# Designing a minibinder against molybdenum cofactor biosynthesis protein B

The target is molybdenum cofactor biosynthesis protein B.

Target sequence: MTDSRHNDAGGPKPGHHSHPHRKQAFAEVATQVVTVSDTRTLETDTGGALVADFLKEAGHPIAGRSIVADEPDQIASALQAALADEKVRAVVLTGGTGVAPRDVTPDTVEPLLERIIPGFGELFRQLSYEDIGSAALLSRAVAGLCRGRVVFVIPGSRGAVRLAMEKLIIPELGHLAGEAVKTR

Starting binder: MTLKDLFNKVADKLGLTTVQLGYEGLDFLDEAYYDYKDDPDNKGEDPTEEIVQKIFKKYKKKFLQ

In silico complex, binder last:
Amino acid sequence: MTDSRHNDAGGPKPGHHSHPHRKQAFAEVATQVVTVSDTRTLETDTGGALVADFLKEAGHPIAGRSIVADEPDQIASALQAALADEKVRAVVLTGGTGVAPRDVTPDTVEPLLERIIPGFGELFRQLSYEDIGSAALLSRAVAGLCRGRVVFVIPGSRGAVRLAMEKLIIPELGHLAGEAVKTR
Amino acid sequence: MTLKDLFNKVADKLGLTTVQLGYEGLDFLDEAYYDYKDDPDNKGEDPTEEIVQKIFKKYKKKFLQ
Repeated sequence: MTDSRHNDAGGPKPGHHSHPHRKQAFAEVATQVVTVSDTRTLETDTGGALVADFLKEAGHPIAGRSIVADEPDQIASALQAALADEKVRAVVLTGGTGVAPRDVTPDTVEPLLERIIPGFGELFRQLSYEDIGSAALLSRAVAGLCRGRVVFVIPGSRGAVRLAMEKLIIPELGHLAGEAVKTR
Repeated sequence: MTLKDLFNKVADKLGLTTVQLGYEGLDFLDEAYYDYKDDPDNKGEDPTEEIVQKIFKKYKKKFLQ
């Protein structure tokens, strides 16, 4: 009741304590989109394009789009490059999230995160079950905080991208980006 | 028809569960579904049963041939 989350727009005020009357949230979250695929190009990457479309529609700048192969070193390098860019406040990695041996994105990214948001994957699969039934068993989703940013890993199919972006990421992106800076 | 309806219909016609279609099969069906739904000529409408049958024919050609 009280306390709509505190923290005012425009950054900290004199006196320091974030005010309990207002949540700290970014209105615009510059986001890097990384597609993980052995086969897609930017022209054929309908999933990554859809991620970017959701971000643009919600008013979030796209810091960049890139595609890397389903290789741990490439995935880690793309994430680290995004986190090295001071303008980037969020990273969405899409693809490589099934249960096959080459689906290594969650296995690569999760150990690099400083704090996992377990509810993201839980809610994703709950919502996915409503959309696709027991096929939801076959997909993974992870979110967490790293170096002052929020990082999401989601499946690459348009159905999964639409679900994750519309129901989870877009509604909470500003808030989660704000939470991420508190850990720094 | 929804994406879930498409998955169930294809699995039922093959005597399988949706999980048994596997990621490759489900990914194919997801892509065909959204190729239809995202085509501006289709105005965001879900595929009809006729369209679902066409998608199933493409599925059979790719995975059962």

All structures and changes in binding described here are computed predictions, not measurements.

## 1. K4H, F7W and Y23I

What happens with K4H and F7W in the binder's first helix and Y23I in its second?

Result: The variant is predicted to be strongly deleterious. Originally, Lys4 touches target Asp131 and Ile132, Phe7 touches target Ile132, and Tyr23 rests against target Gly98 and Leu138. The variant cannot be placed reliably, so the cause is unclear.

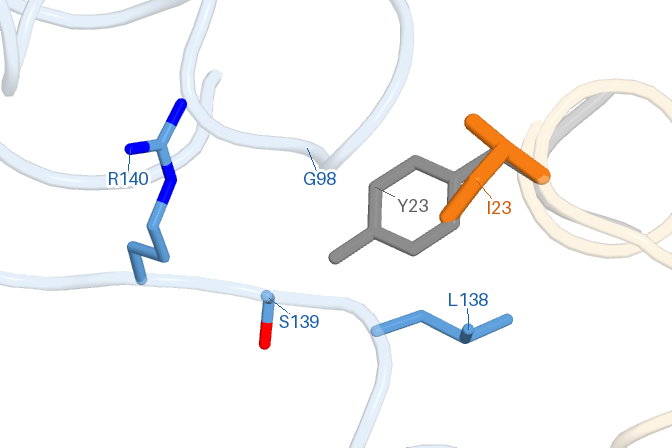
Y23I overlaid on the earlier pose near target Gly98 and Leu138, with the old side chain gray, the new orange and target residues blue. Each close-up shows one of several predicted models, with close polar atoms joined by dashes; the description keeps to bonds found in a majority of the models.

## 2. Y23R and D30Y

How does the second helix respond to Y23R and D30Y?

Result: Binding is predicted to weaken greatly, and no dependable pose emerges. Binder Asp30 normally sits against target Ser157 and hydrogen-bonds to the backbone of Arg158 and Gly159, a job a bulky tyrosine probably cannot do.

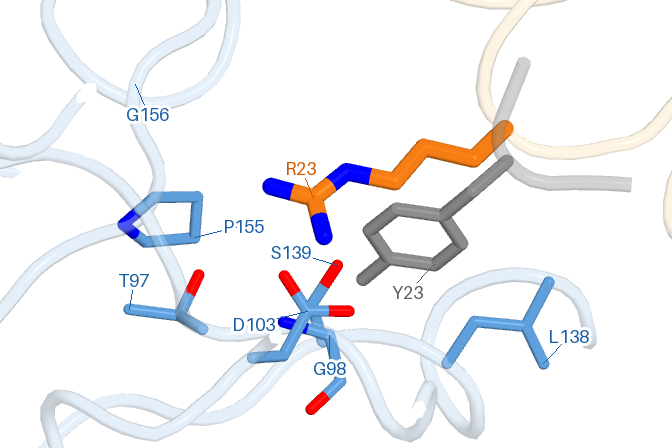
Y23R near target Gly98, Asp103 and Leu138.

## 3. F7L and D35E

What do F7L and the second-helix mutation D35E do?

Result: They are predicted to be deleterious. Leu7 still touches target Ile132, but the longer Glu35 loses Asp35's salt bridge to target Arg158, suggesting that reach matters as well as charge. Binder Tyr23 also loses target Leu138, and binder Glu31 its backbone hydrogen bond to Arg158.

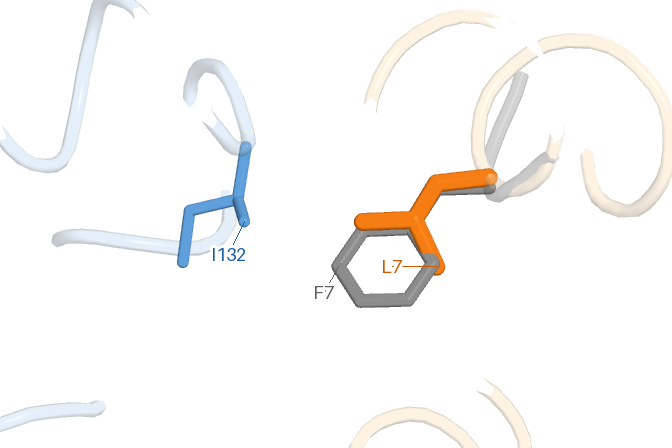
F7L beside target Ile132.

## 4. L3I, E31W and Y34L

What if L3I in the first helix joins E31W and Y34L in the second?

Result: Predicted binding is much weaker, with no trustworthy placement. Leu3 only grazes target Ile132, whereas Glu31 forms a salt bridge with target Arg40 and Tyr34 lies across target Arg158, Gly159 and Arg162. Losing the acid or the ring seems the likelier cause.

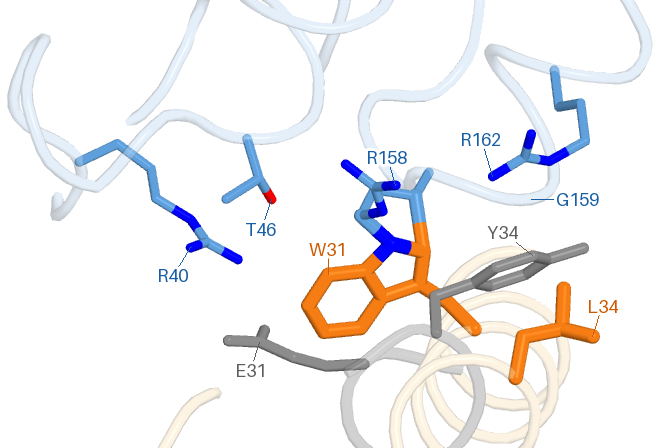
Y34L and E31W near target Arg40, Arg158 and Arg162.

## 5. L3D and F7N

How do the polar mutations L3D and F7N fare?

Result: They are predicted to be highly deleterious, and the bound arrangement is uncertain. Both remove hydrophobic side chains near target Ile132, whose own side chain offers polar groups no partner.

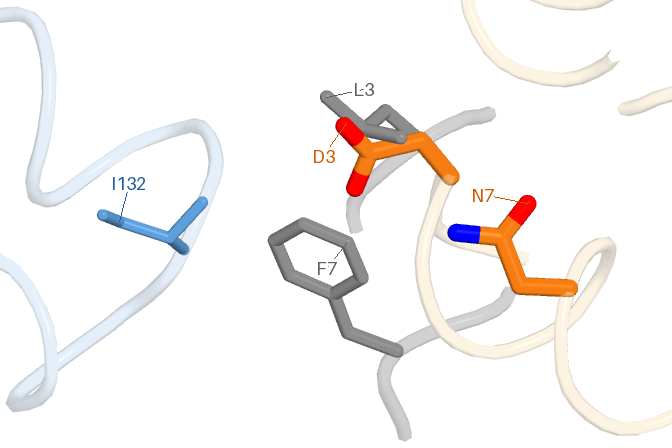
L3D and F7N beside target Ile132.

## 6. K9F, Y23I and L64F

What comes of combining Y23I with K9F and L64F?

Result: This variant is predicted to strengthen binding and becomes the current lead. Ile23 gives up target Gly98 but keeps a hydrophobic contact with Leu138. Binder positions 9 and 64, in the first and third helices, make no lasting target contact before or after. The contacts do not reveal which mutation helps.

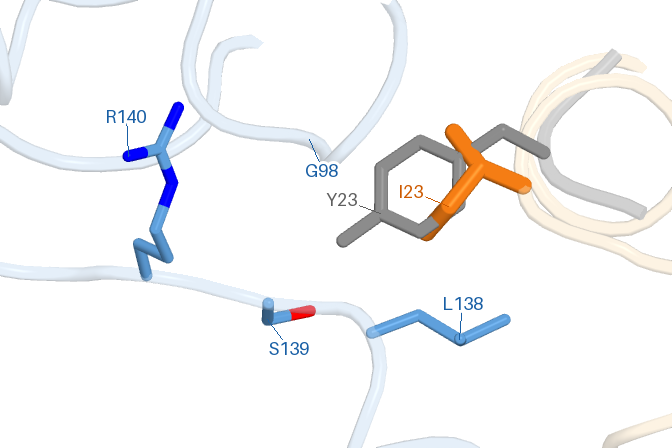
Y23I near target Gly98 and Leu138.

## 7. K4L and I23Y

What follows from K4L plus the reversion I23Y?

Result: The pair is predicted to weaken binding. Lys4 hydrogen-bonds to the backbone of target Glu130 and touches Asp131; Leu4 meets target Ile132 instead. Tyr23 trades target Leu138 for Gly98. New contacts, from binder Leu3 to target Ile132 and binder Thr18 to target Ser134, apparently do not compensate.

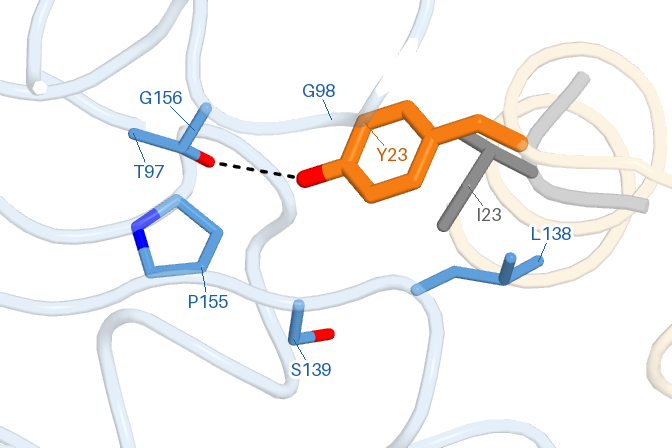
I23Y near target Gly98 and Leu138.

## 8. L26V and Y34F

What does trimming two second-helix side chains with L26V and Y34F do?

Result: It is predicted to be beneficial, and both mutations join the current lead. Phe34 keeps the tyrosine's contacts, so the hydroxyl appears dispensable. Val26 still grazes target Ala135 but no longer Leu138. Binder loop residue Thr18 gains hydrogen bonds to target Ser134 and Ala135, so the benefit may be indirect.

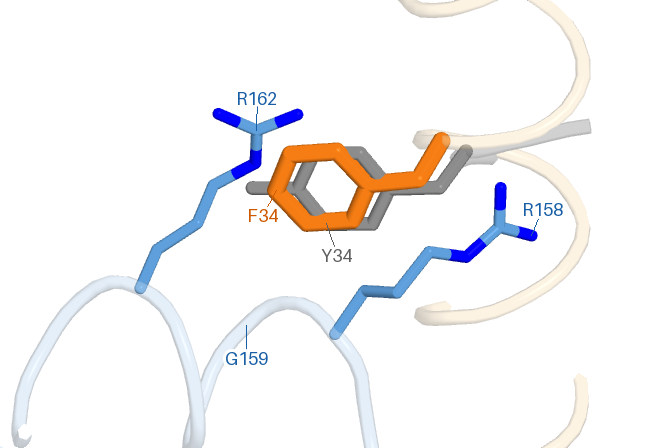
Y34F against target Arg158, Gly159 and Arg162.

## 9. K4E, D30S and E31L

How does redistributing charge through K4E, D30S and E31L play out?

Result: Predicted binding weakens sharply, leaving no credible pose. The variant removes acids that engage target Arg40, Arg158 and Gly159, and adds one near target Asp131, which may repel it.

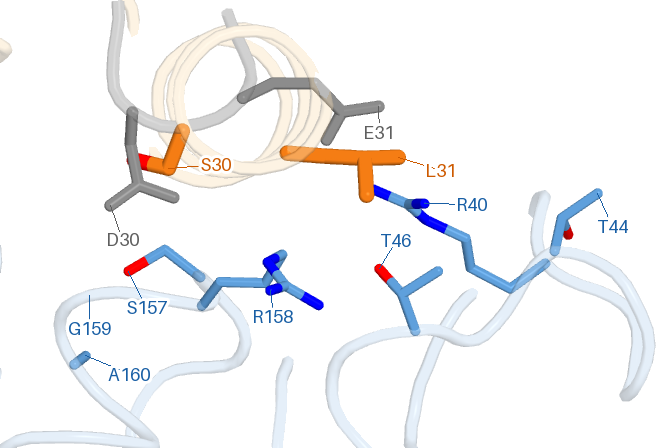
D30S and E31L near target Arg40, Ser157 and Arg158.

## 10. F7Y and D30E

What about the conservative pair F7Y and D30E?

Result: It is predicted to be strongly deleterious, and the complex cannot be modelled with confidence. Glu30 may be too long for the aspartate's hydrogen bonds to the target backbone, or Tyr7's hydroxyl may suit target Ile132 poorly.

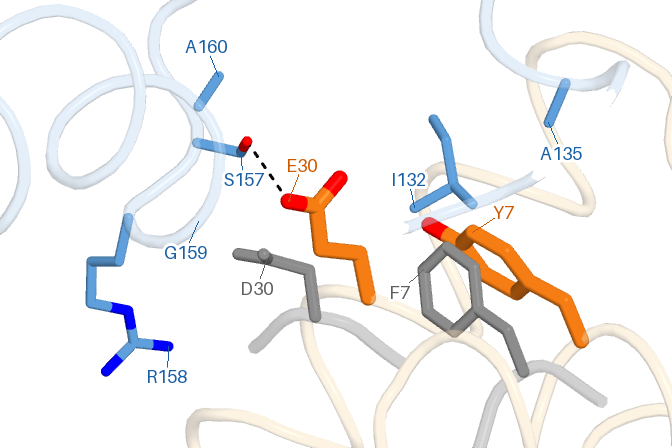
D30E and F7Y with target Ile132, Ser157, Arg158 and Gly159.

## 11. F34Y and D35E

Where do F34Y and D35E take the current lead?

Result: They are predicted to weaken binding. Tyr34 keeps the ring's packing but loses a backbone hydrogen bond to target Arg158, and Glu35 again misses the salt bridge. Binder Glu31 also loses its bonds to target Arg40 and Arg158, and binder Val19 its contact with target Leu137.

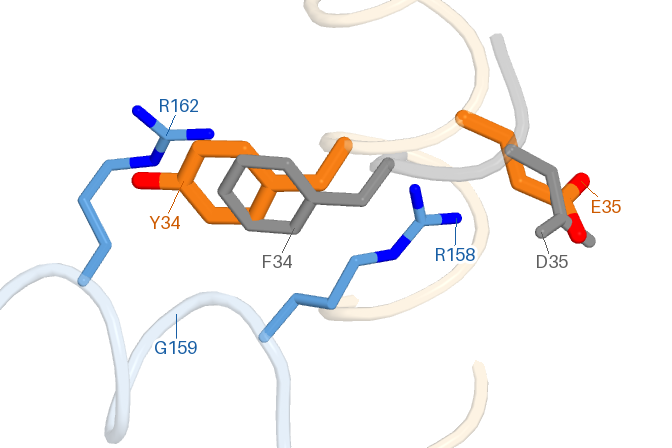
F34Y and D35E near target Arg158 and Arg162.

## 12. K4R and T17K

What happens when K4R accompanies the loop mutation T17K?

Result: Binding is predicted to weaken greatly. Yet Arg4 keeps the contact with target Asp131 and adds hydrogen bonds to the backbone of Tyr129, Glu130 and Asp131, while Lys17 loses only a glancing contact with target Ser134. The contacts do not explain the drop.

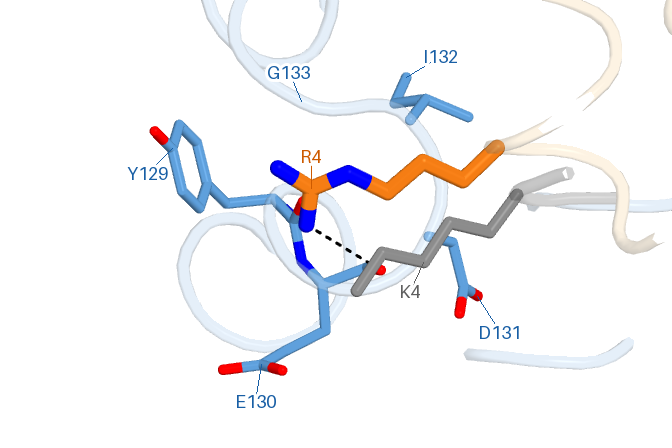
K4R beside target Tyr129, Glu130 and Asp131.

## 13. K4R and F34Y

And if K4R is paired with F34Y?

Result: The combination is predicted to be roughly neutral, and the current lead stays. Arg4 gains hydrogen bonds to the backbone of target Glu130 and Asp131, while Tyr34 loses its backbone bond to target Arg158. Unless these effects cancel, T17K and D35E are the likelier liabilities in the previous two variants.

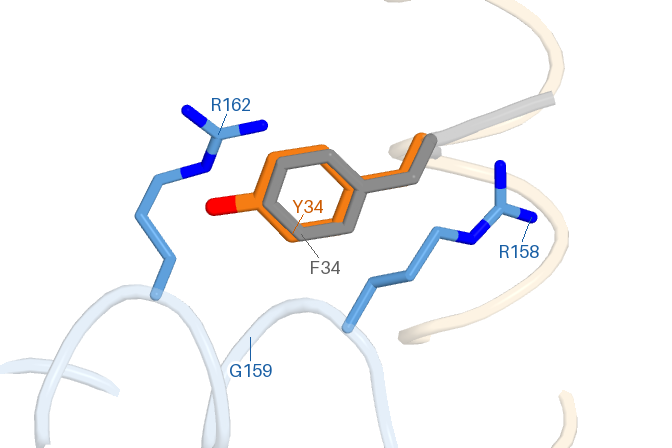
F34Y against target Arg158, Gly159 and Arg162.

## 14. D30E, E31D and F34Y

What does swapping neighboring acids, D30E and E31D, do alongside F34Y?

Result: The variant is predicted to be highly deleterious. Glu30 hydrogen-bonds to target Ser157 instead of the Arg158 and Gly159 backbone. The shorter Asp31 pairs with target Arg158 rather than Arg40, and Tyr34 loses target Arg158. Net charge is unchanged, which points to geometry.

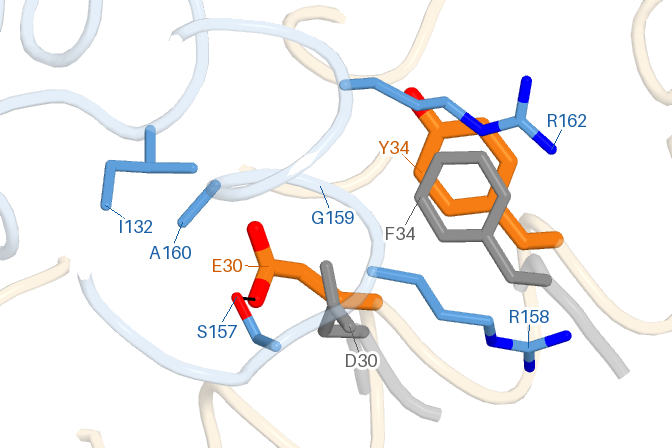
D30E and F34Y near target Ser157, Arg158 and Arg162.

## 15. K4R, F7Y and D35Y

How do K4R, F7Y and D35Y behave together?

Result: They are predicted to weaken binding severely, and no reliable pose is found. Since K4R appears in a neutral variant, suspicion falls on the hydroxyl introduced near target Ile132 or the loss of an acid facing target Arg158.

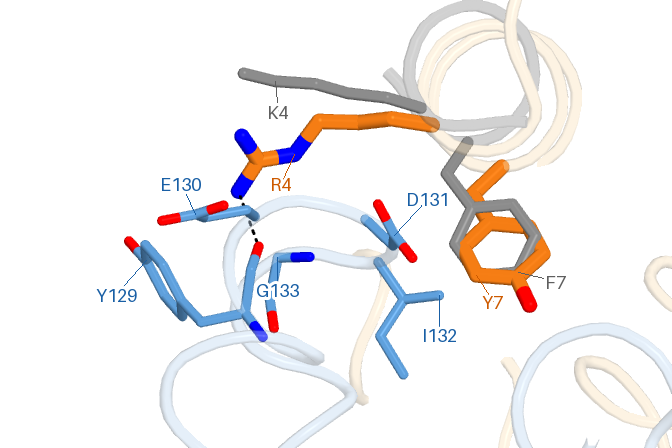
K4R and F7Y near target Glu130, Asp131 and Ile132.

## 16. K4S and I23E

What is the effect of K4S with I23E?

Result: The pair is predicted to be beneficial and enters the current lead. The small Ser4 still touches target Asp131 and hydrogen-bonds to the Glu130 backbone. Glu23 exchanges target Leu138 for a hydrogen bond to the Val99 backbone. These bonds may outweigh Glu23's closeness to negatively charged target Asp103 and binder Val19's lost contact with target Leu137.

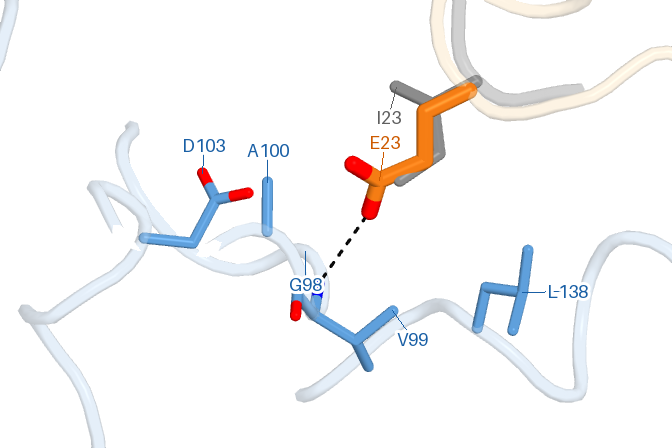
I23E near target Val99, Asp103 and Leu138.

## 17. E23M and D38N

What if E23M and D38N remove two second-helix charges?

Result: A large weakening of binding is predicted. Met23 regains target Leu138 but forfeits the Val99 hydrogen bond. Asp38 forms salt bridges with target Arg158 and Arg162, whereas neutral Asn38 only brushes Arg158. Either loss could be responsible.

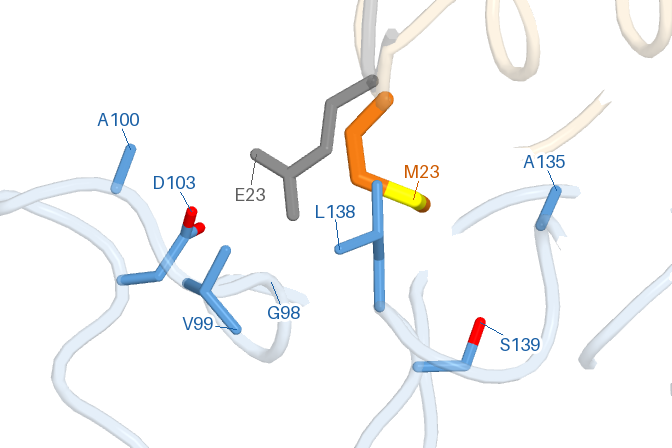
E23M near target Val99, Asp103 and Leu138.

## What the target wants

Variant 16 is the best overall. It carries K4S, K9F, Y23E, L26V, Y34F and L64F, has a confidently modelled interface, and is predicted to bind far more strongly than the start.

Final binder: MTLSDLFNFVADKLGLTTVQLGEEGVDFLDEAYFDYKDDPDNKGEDPTEEIVQKIFKKYKKKFFQ

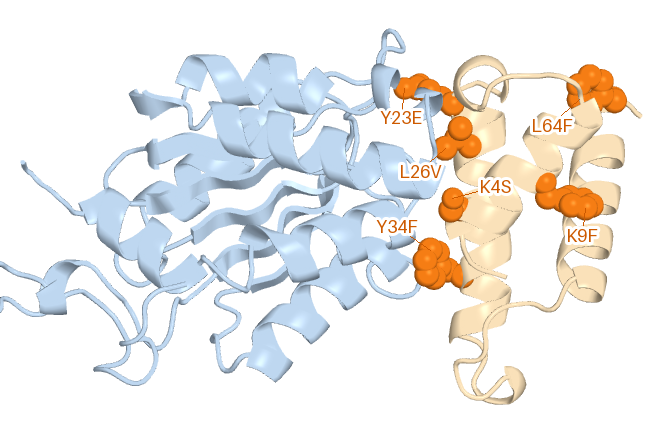
The final complex, with the target pale blue, the binder pale orange and side chains that differ from the start as orange spheres.

The predictions favor an acidic second helix facing the target's arginines. Binder Asp30 bonds to the backbone of target Arg158 and Gly159, while binder Glu31, Asp35 and Asp38 share salt bridges with target Arg40, Arg158 and Arg162. Position 34 suits an aromatic ring, with phenylalanine in the best design.

Elsewhere, they favor hydrophobic cover: binder Phe7 on target Ile132, and binder Val19 on target Ala135 and Leu138. Binder Ser4, Thr18 and Glu23 supply polar groups that bond to the target backbone. Thr18 and Val19 are never varied and no mutation is tested alone, so these roles are inferred.

The predictions disfavor variants that resize or neutralize the acids at positions 30, 31, 35 and 38, put polar groups at position 7, or place lysine at position 17.